# Minibinder variants against a CdiI immunity protein domain-containing protein

The target is a CdiI immunity protein domain-containing protein from Streptomycetaceae.

Target sequence: MRGCDVPYHLRFFFEYGVDHTPLWPGPPAAPDVDSPYGSPCELERLPISPAIRAELERLCAWYQSSLDWDYPPDPSPWPAEQWELFGQQADAVLETLRHELGDGWVVMDLRKPS

Starting binder sequence: SIKEKYKKYIKDWLIANGLSNKIPELVKQIEEIYDIIKENVEKDADLADLFEDLLDKYPEIPEKFIGLIIYDVIKEYNQ

The predicted pose of the binder on its target:
């Protein structure tokens, strides 16, 4: 996967209903992790440590609890400090992820503000 | 149907937030969002691009509804 003219891209954001990965393929996408249909990347297919995989999975599962699944028009059950804590932990894992992946990868942070 | 479900959700959300005067406009936006999502899912479009584009185009619609419509449409399509 080395020697490309441009680095492979991953997009980073959390999605309700996707509880196991916040990473989505490029473009350009690495062949081993690419989905032709825009599906998220399975974390096991990325060259990242088990520790980062576990943290990404944990944050995805935790994010699901920010929605009132019984009645989505109701406000999030998360107070403001929980949103802040989640954001801090997501920032930390993104930094570590970029470091582990190195120069062959660009991780684009597409999380929406607030 | 998915479309009618989210039209009700946006109405309820607007009423709860004191924005009842926006109901006609935002209900129409939900209909447009659903139609765009359905078309893009049927074309196997990039869902991350779709999500970002819809958030930019419809800034008054809560992000959670856009994400949930995508989730529900994908579930229905894969049945």
């Amino acid at each position: 996967m080395r020697g490309c003219d441009v680095p492979y891209h991953l997009r980073f954001f959390f999605e309700y209903g996707v509880d196991h990965t916040p990473l989505w393929p490029g473009p350009p996408a690495a062949p081993d992790v690419d989905s032709p249909y825009g599906s998220p990347c399975e974390l096991e297919r990325l060259p990242i440590s088990p520790a980062i995989r576990a943290e990404l999975e944990r944050l995805c599962a935790w994010y699901q609890s920010s929605l009132d699944w019984d009645y989505p028009p109701d406000p999030s059950p998360w107070p403001a400090e929980q949103w802040e804590l989640f954001g801090q932990q997501a920032d930390a894992v993104l930094e570590t992820l970029r470091h582990e992946l190195g120069d062959g990868w660009v991780v684009m942070d597409l999380r929406k503000p607030s | 149907s998915i479309k009618e479900k989210y039209k009700k959700y946006i109405k309820d959300w607007l009423i709860a937030n004191g924005l009842s005067n926006k109901i006609p406009e935002l209900v129409k936006q939900i209909e447009e969002i659903y139609d765009i999502i359905k078309e893009n899912v049927e074309k196997d479009a990039d869902l991350a691009d779709l999500f970002e584009d819809l958030l930019d185009k419809y800034p008054e619609i809560p992000e959670k509804f856009i994400g949930l419509i995508i989730y529900d449409v994908i579930k229905e399509y894969n049945q």

All structures and outcomes here are computed, and none has been confirmed by experiment.

## K64V

Binder Lys64, in helix 4, lies against target Tyr16 and Leu67 and hydrogen-bonds to the backbone of Pro72 and Asp74. The K64V variant is predicted to bind far worse than the starting design, which remains the parent sequence. No reliable binding arrangement emerges. Valine is short and has no side-chain donor, so losing the hydrogen bonds is a likely cause.

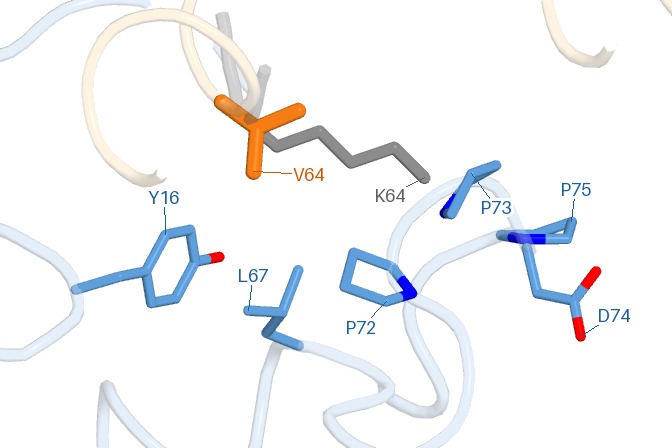
K64V, with the old side chain in gray, the new one in orange, and target residues including Tyr16, Leu67, Pro72 and Asp74 in blue. Each close-up shows one of several predicted models, with close polar atoms joined by dashes; a bond that most other predictions lack is treated as absent in the text.

## D12H

Binder Asp12, in helix 1, hydrogen-bonds to target Tyr71. Under D12H, predicted affinity goes down sharply, and the change is dropped. The binder cannot be placed with confidence. The bulkier, mostly neutral histidine may be a poor substitute for a carboxylate beside this tyrosine.

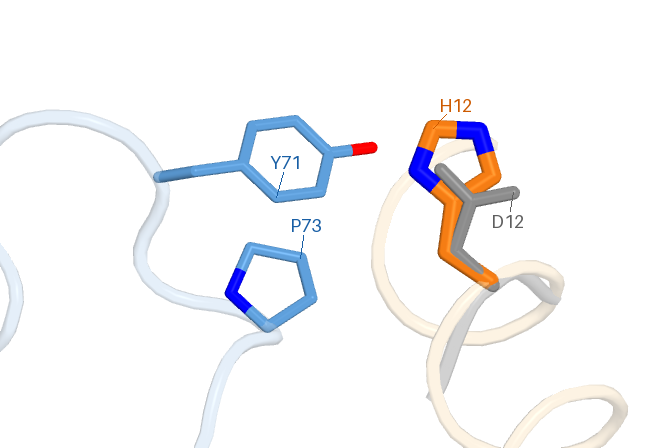
D12H laid onto the parent's pose, with target Tyr71 and Pro73.

## D44K

Asp44 sits in a binder loop and makes no consistent contact with the target. Following D44K, the binder is expected to bind more tightly, and this variant becomes the parent sequence. Lys44 rests against target Tyr37 and hydrogen-bonds to it, while binder Asp12 gains packing against target Tyr71. Lysine's length probably lets it reach a ring that aspartate cannot.

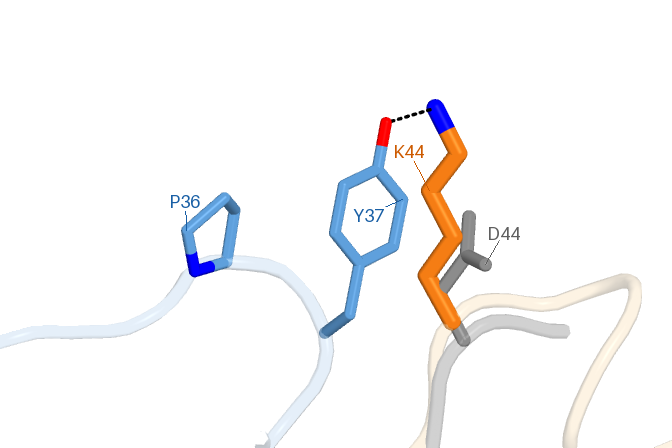
D44K beside target Pro36 and Tyr37.

## L47R

Binder Leu47, in helix 3, contacts target Trp24 and Gly38. The computed verdict on L47R is an improved binder, and the change is carried forward. Arg47 still lies against Trp24 and adds a salt bridge to target Glu15. Arginine seems to suit the site because its long chain supplies packing while its tip pairs with an acid.

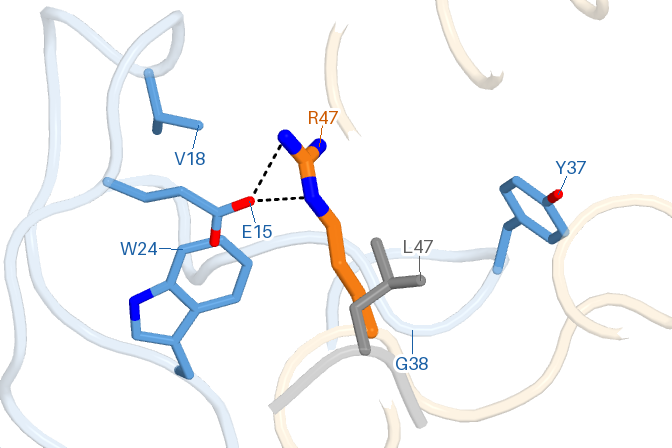
L47R with target Glu15, Trp24 and Gly38.

## E52F

Binder Glu52, in helix 3, only grazes target Leu110. The E52F variant is predicted to bind better and becomes the parent sequence. Phe52 settles against target Phe13 and Leu110, although binder Glu63 loses its packing against target Lys112. An aromatic ring plausibly covers this nonpolar patch better than a carboxylate does.

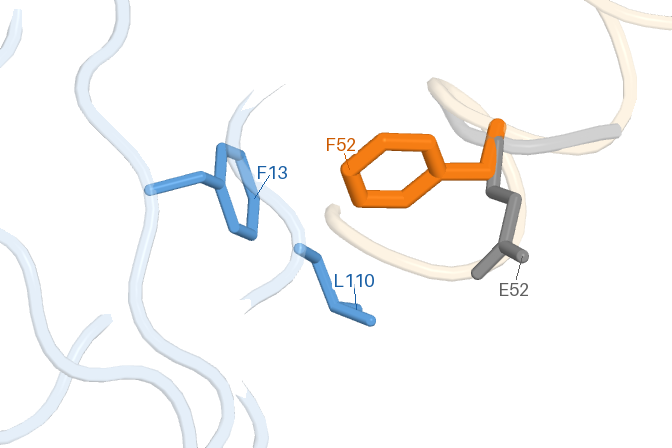
E52F with target Phe13 and Leu110.

## V41I, F51Y and Y71K

Binder Val41, in helix 2, meets target Tyr37 through packing and a backbone hydrogen bond. Binder Phe51 (helix 3) and Tyr71 (helix 4) touch target Phe13 and Gly17, respectively. Under V41I, F51Y and Y71K together, modelled affinity holds steady, and the parent sequence stays.

Tyr51 keeps the Phe13 contact, and Lys71 reaches target Trp69 as well as Gly17. Around target Tyr37, Ile41 makes only faint contact, binder Ile74 loses its packing and binder Tyr77 gains some. These gains and losses may cancel, or each may matter little.

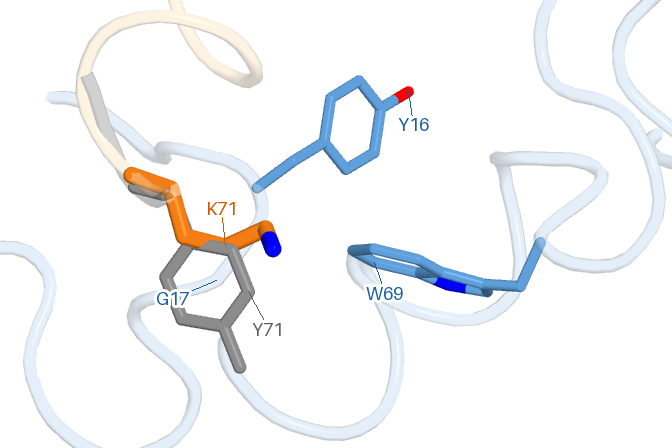
Y71K with target Tyr16, Gly17 and Trp69.

## Y77K

In the parent sequence, binder Tyr77 in helix 4 has no lasting target contact. Following Y77K, the binder is expected to bind about as tightly as before, and the change is not kept. Lys77 also finds no regular partner, which probably explains the result. The backbone hydrogen bond between binder Val41 and target Tyr37 disappears at no apparent cost.

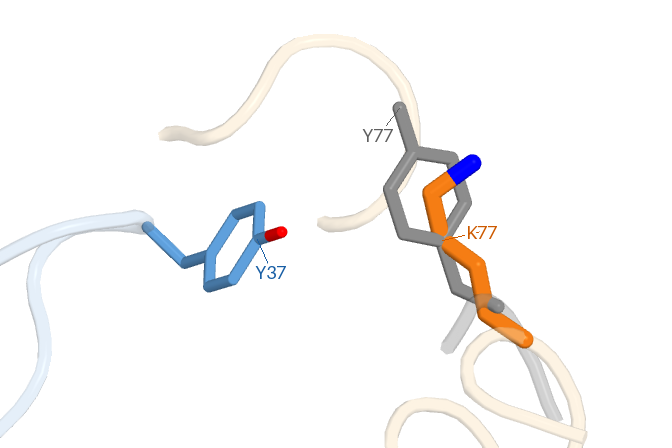
Y77K with target Tyr37.

## E63W

Binder Glu63, in helix 4, just brushes target Lys112. For E63W, the predicted verdict is an equivalent binder, so the parent sequence stands. Trp63 lies against target Lys112 and Pro113, but binder Val41 loses its hold on target Tyr37, and binder Lys64 leaves target Leu67. The added packing may be worth little, or be offset by these losses.

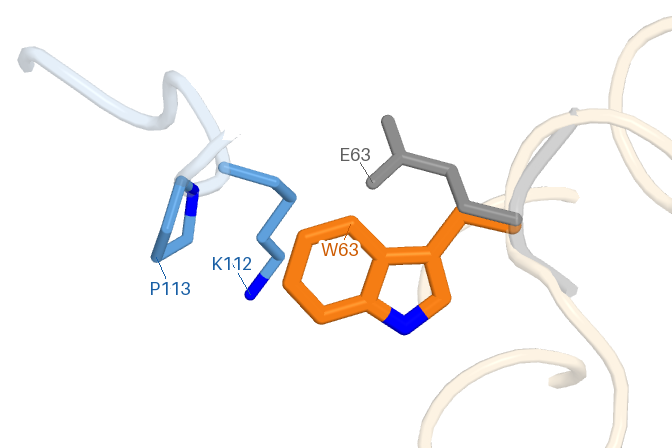
E63W with target Lys112 and Pro113.

## D49Y

Binder Asp49, in helix 3, forms a salt bridge with target Arg11. The D49Y variant is predicted to bind worse and is set aside. Tyr49 contacts target Pro27 instead, and binder Val41 disengages from target Tyr37. Since Val41 does the same in the neutral E63W variant, the missing charge pair is the likelier cause.

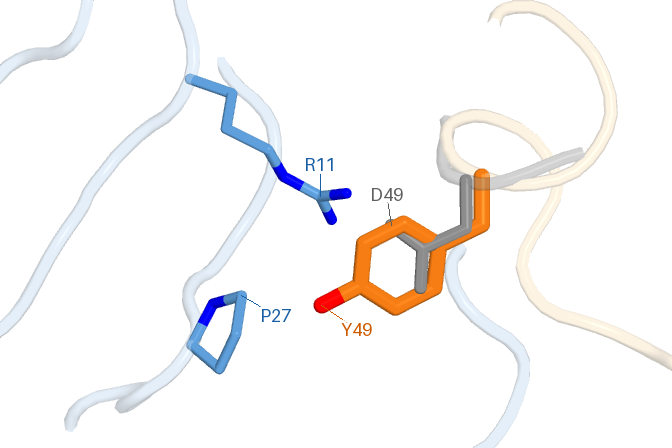
D49Y with target Arg11 and Pro27.

## A45V, R47F and F65V

Binder Ala45, in a loop, skims target Tyr37, and binder Arg47 engages target Glu15 and Trp24. Binder Phe65, in helix 4, rests on target Pro72 and Pro73. Under A45V, R47F and F65V, predicted affinity falls steeply, and none is kept. The modelled complex is too uncertain to assign contacts. Removing the Glu15 salt bridge or the ring against the prolines could each hurt, but this variant cannot separate the changes.

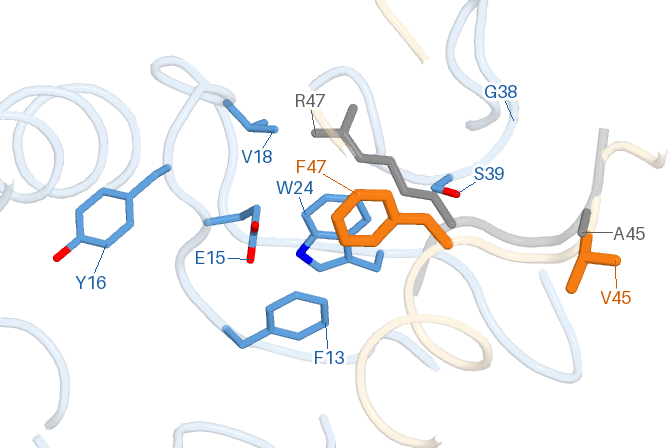
R47F and A45V with target residues including Glu15, Trp24 and Gly38.

## F51V

Binder Phe51 lies against target Phe13. Following F51V, the binder is expected to bind about as tightly as the parent sequence, which is retained. Val51 makes only marginal contact with target Glu15, and binder Ile74 comes away from target Tyr37. The ring at position 51 appears dispensable, perhaps because binder Phe52 also covers Phe13.

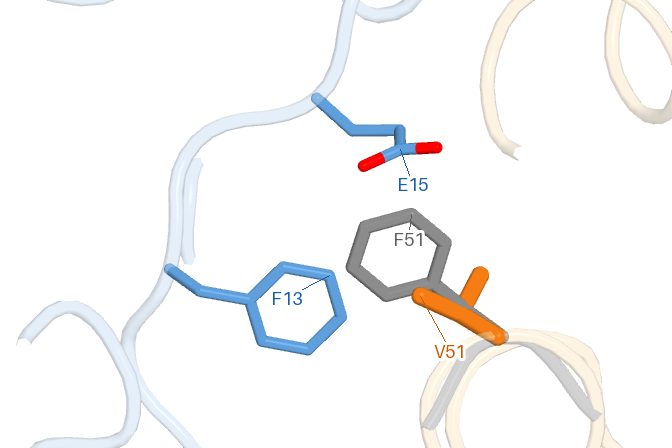
F51V with target Phe13 and Glu15.

## E63L

E63L replaces the binder glutamate that lightly touches target Lys112. The computed verdict is an equivalent binder, and the parent sequence is unchanged. Leu63 packs against Lys112, while binder Val41 and Ile74 lose contact with target Tyr37. As with tryptophan, extra nonpolar contact here seems to bring no net benefit.

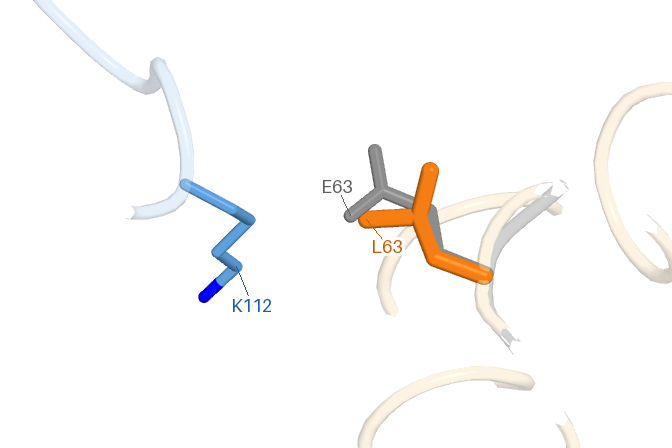
E63L with target Lys112.

## K64V alongside Lys44, Arg47 and Phe52

K64V now enters a parent sequence carrying D44K, L47R and E52F, where binder Lys64 still touches target Tyr16 and Leu67 and bonds to the Pro72 and Asp74 backbone. The variant is predicted to bind worse and is dropped. Val64 keeps the packing but not the hydrogen bonds. Binder Asp12 also loses target Pro73, and binder Val41 loses target Tyr37. Both K64V results suggest that the lysine's amino group matters, and the added contacts elsewhere may soften the loss this time.

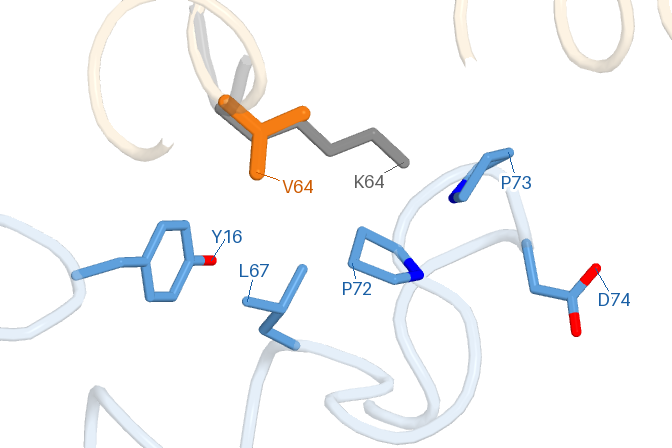
K64V with target Tyr16, Leu67, Pro72, Pro73 and Asp74.

## F51K, G67S and Y71L

Binder Phe51 contacts target Phe13. In helix 4, binder Gly67 grazes target Glu15 and Tyr16, and binder Tyr71 sits against target Gly17. Under F51K, G67S and Y71L, predicted affinity goes up, and all three join the parent sequence.

Lys51 lies along target Glu15 and forms a salt bridge with it, Ser67 hydrogen-bonds to the same glutamate, and Leu71 touches target Gly17 and Trp69. Binder Val41 and Ile74 lose their contacts with target Tyr37. The gain may come from polar partners for Glu15, nonpolar contact with Trp69, or both; no single change can be credited.

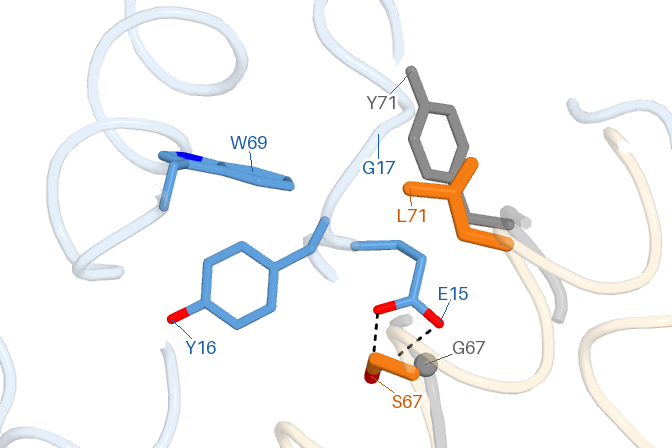
Y71L and G67S with target Glu15, Tyr16, Gly17 and Trp69.

## D46W, A48S and F52K

Binder Asp46, in a loop, forms a salt bridge with target Arg11. In helix 3, binder Ala48 and Phe52 both contact target Phe13, and Phe52 also meets target Leu110. Following D46W, A48S and F52K, the binder is expected to bind far less tightly, and the variant is discarded.

The binder shifts position. Trp46 lies against target Asp32, Val33, Ser35 and Pro36, Ser48 makes only glancing contacts, and Lys52 has no stable partner. Binder Lys44, Arg47 and Asp49 lose target Tyr37, Trp24 and Arg11, respectively. Removing a charge pair and nonpolar packing together probably unseats this region.

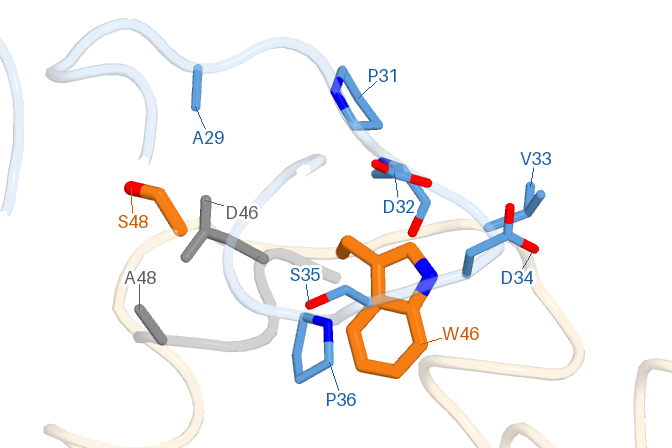
D46W and A48S with target residues including Ala29, Asp32, Val33, Ser35 and Pro36.

## A45V, K51Y and V73I

Binder Ala45 skims target Tyr37, binder Lys51 pairs with target Glu15, and binder Val73 in helix 4 has no regular target contact. For A45V, K51Y and V73I together, the predicted verdict is an equivalent binder, so the parent sequence stays. Val45 and Ile73 behave like their predecessors, while Tyr51 trades the salt bridge for packing against target Phe13 and Glu15. Position 51 thus seems not to require a charge. The tolerance of A45V here also points toward R47F, F65V or both as the cause of the earlier drop with those changes.

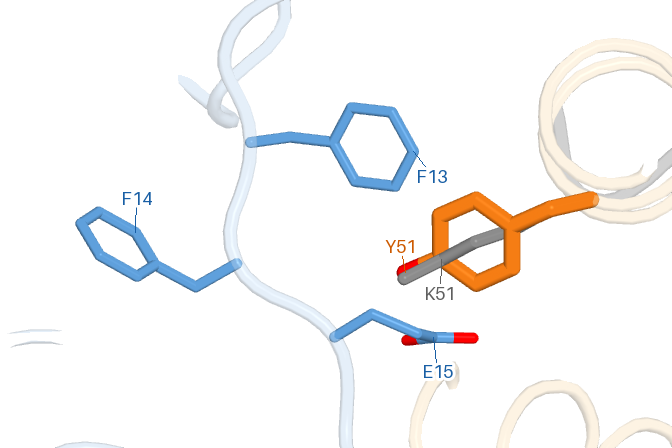
K51Y with target Phe13, Phe14 and Glu15.

## Y9M

Binder Tyr9, in helix 1, lies across target Tyr71, Pro72 and Pro73. The Y9M variant is predicted to bind about equally well and is not adopted. Met9 keeps the proline contacts but loses target Tyr71, suggesting that the aromatic contact adds little.

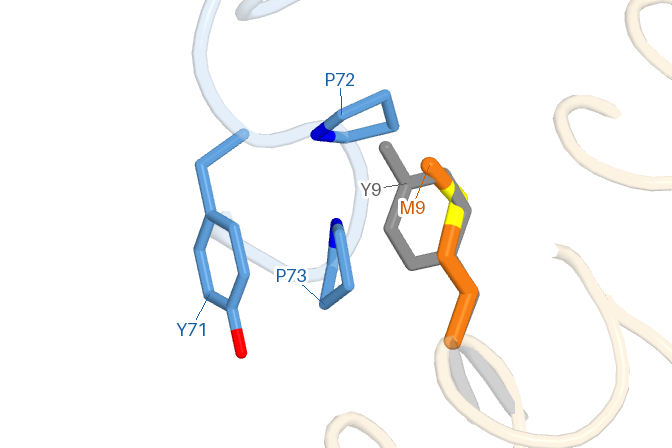
Y9M with target Tyr71, Pro72 and Pro73.

## Y9D

Y9D puts a short acid in place of the same binder tyrosine, which spans target Tyr71 to Pro73. Under this change, computed affinity holds steady, and the parent sequence is kept. Asp9 touches only Pro73. Binder Asp12, Trp13 and Phe65 also contact this target loop and may make packing from position 9 redundant.

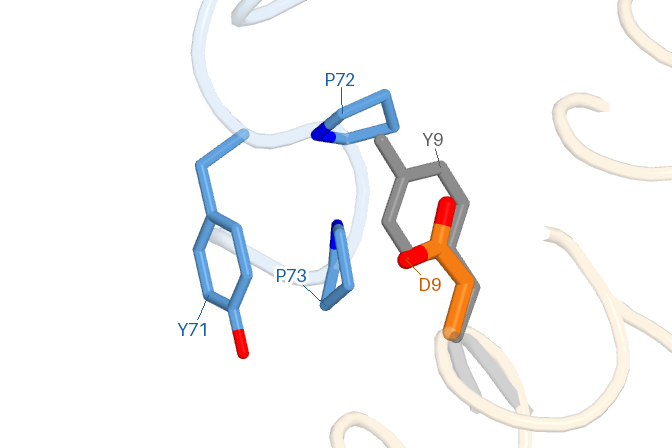
Y9D with target Tyr71, Pro72 and Pro73.

## D44K, L47R, F51K, E52F, G67S and Y71L combined

The best design overall carries these six changes. It has a confidently modelled interface and is predicted to bind far better than the starting design.

Final binder sequence: SIKEKYKKYIKDWLIANGLSNKIPELVKQIEEIYDIIKENVEKKADRADLKFDLLDKYPEIPEKFISLIILDVIKEYNQ

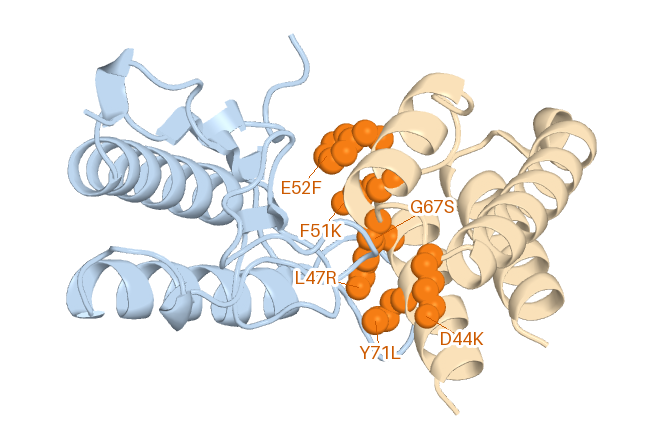
The whole final complex, with the target in pale blue, the binder in pale orange and side chains that differ from the start as orange spheres.

## What the target wants from a binder

Along the target loop from Leu67 to Asp74, the predictions favor specific hydrogen bonds: lysine at binder position 64 for the backbone of Pro72 and Asp74, and aspartate at position 12 for target Tyr71. Binder Trp13, Phe65 and Leu68 provide nonpolar packing on this loop, though none is tested alone.

Elsewhere, they favor an acid at binder position 49 for target Arg11, an aromatic ring at 52 for Phe13 and Leu110, and long basic side chains at 44 and 47 for Tyr37 and Trp24. Binder Asp46 and Ala48 also meet Arg11 and Phe13, respectively, but their support comes only from a combined variant. Binder Lys51, Ser67 and Leu71 are favored as a set, and in the final complex Lys51, rather than Arg47, forms the salt bridge with target Glu15.

Binder positions 9, 51, 63 and 77 tolerate the alternatives tried. The predictions argue against valine at 64, histidine at 12 and tyrosine at 49, and against combinations that remove a salt bridge together with the aromatic ring at 52 or 65.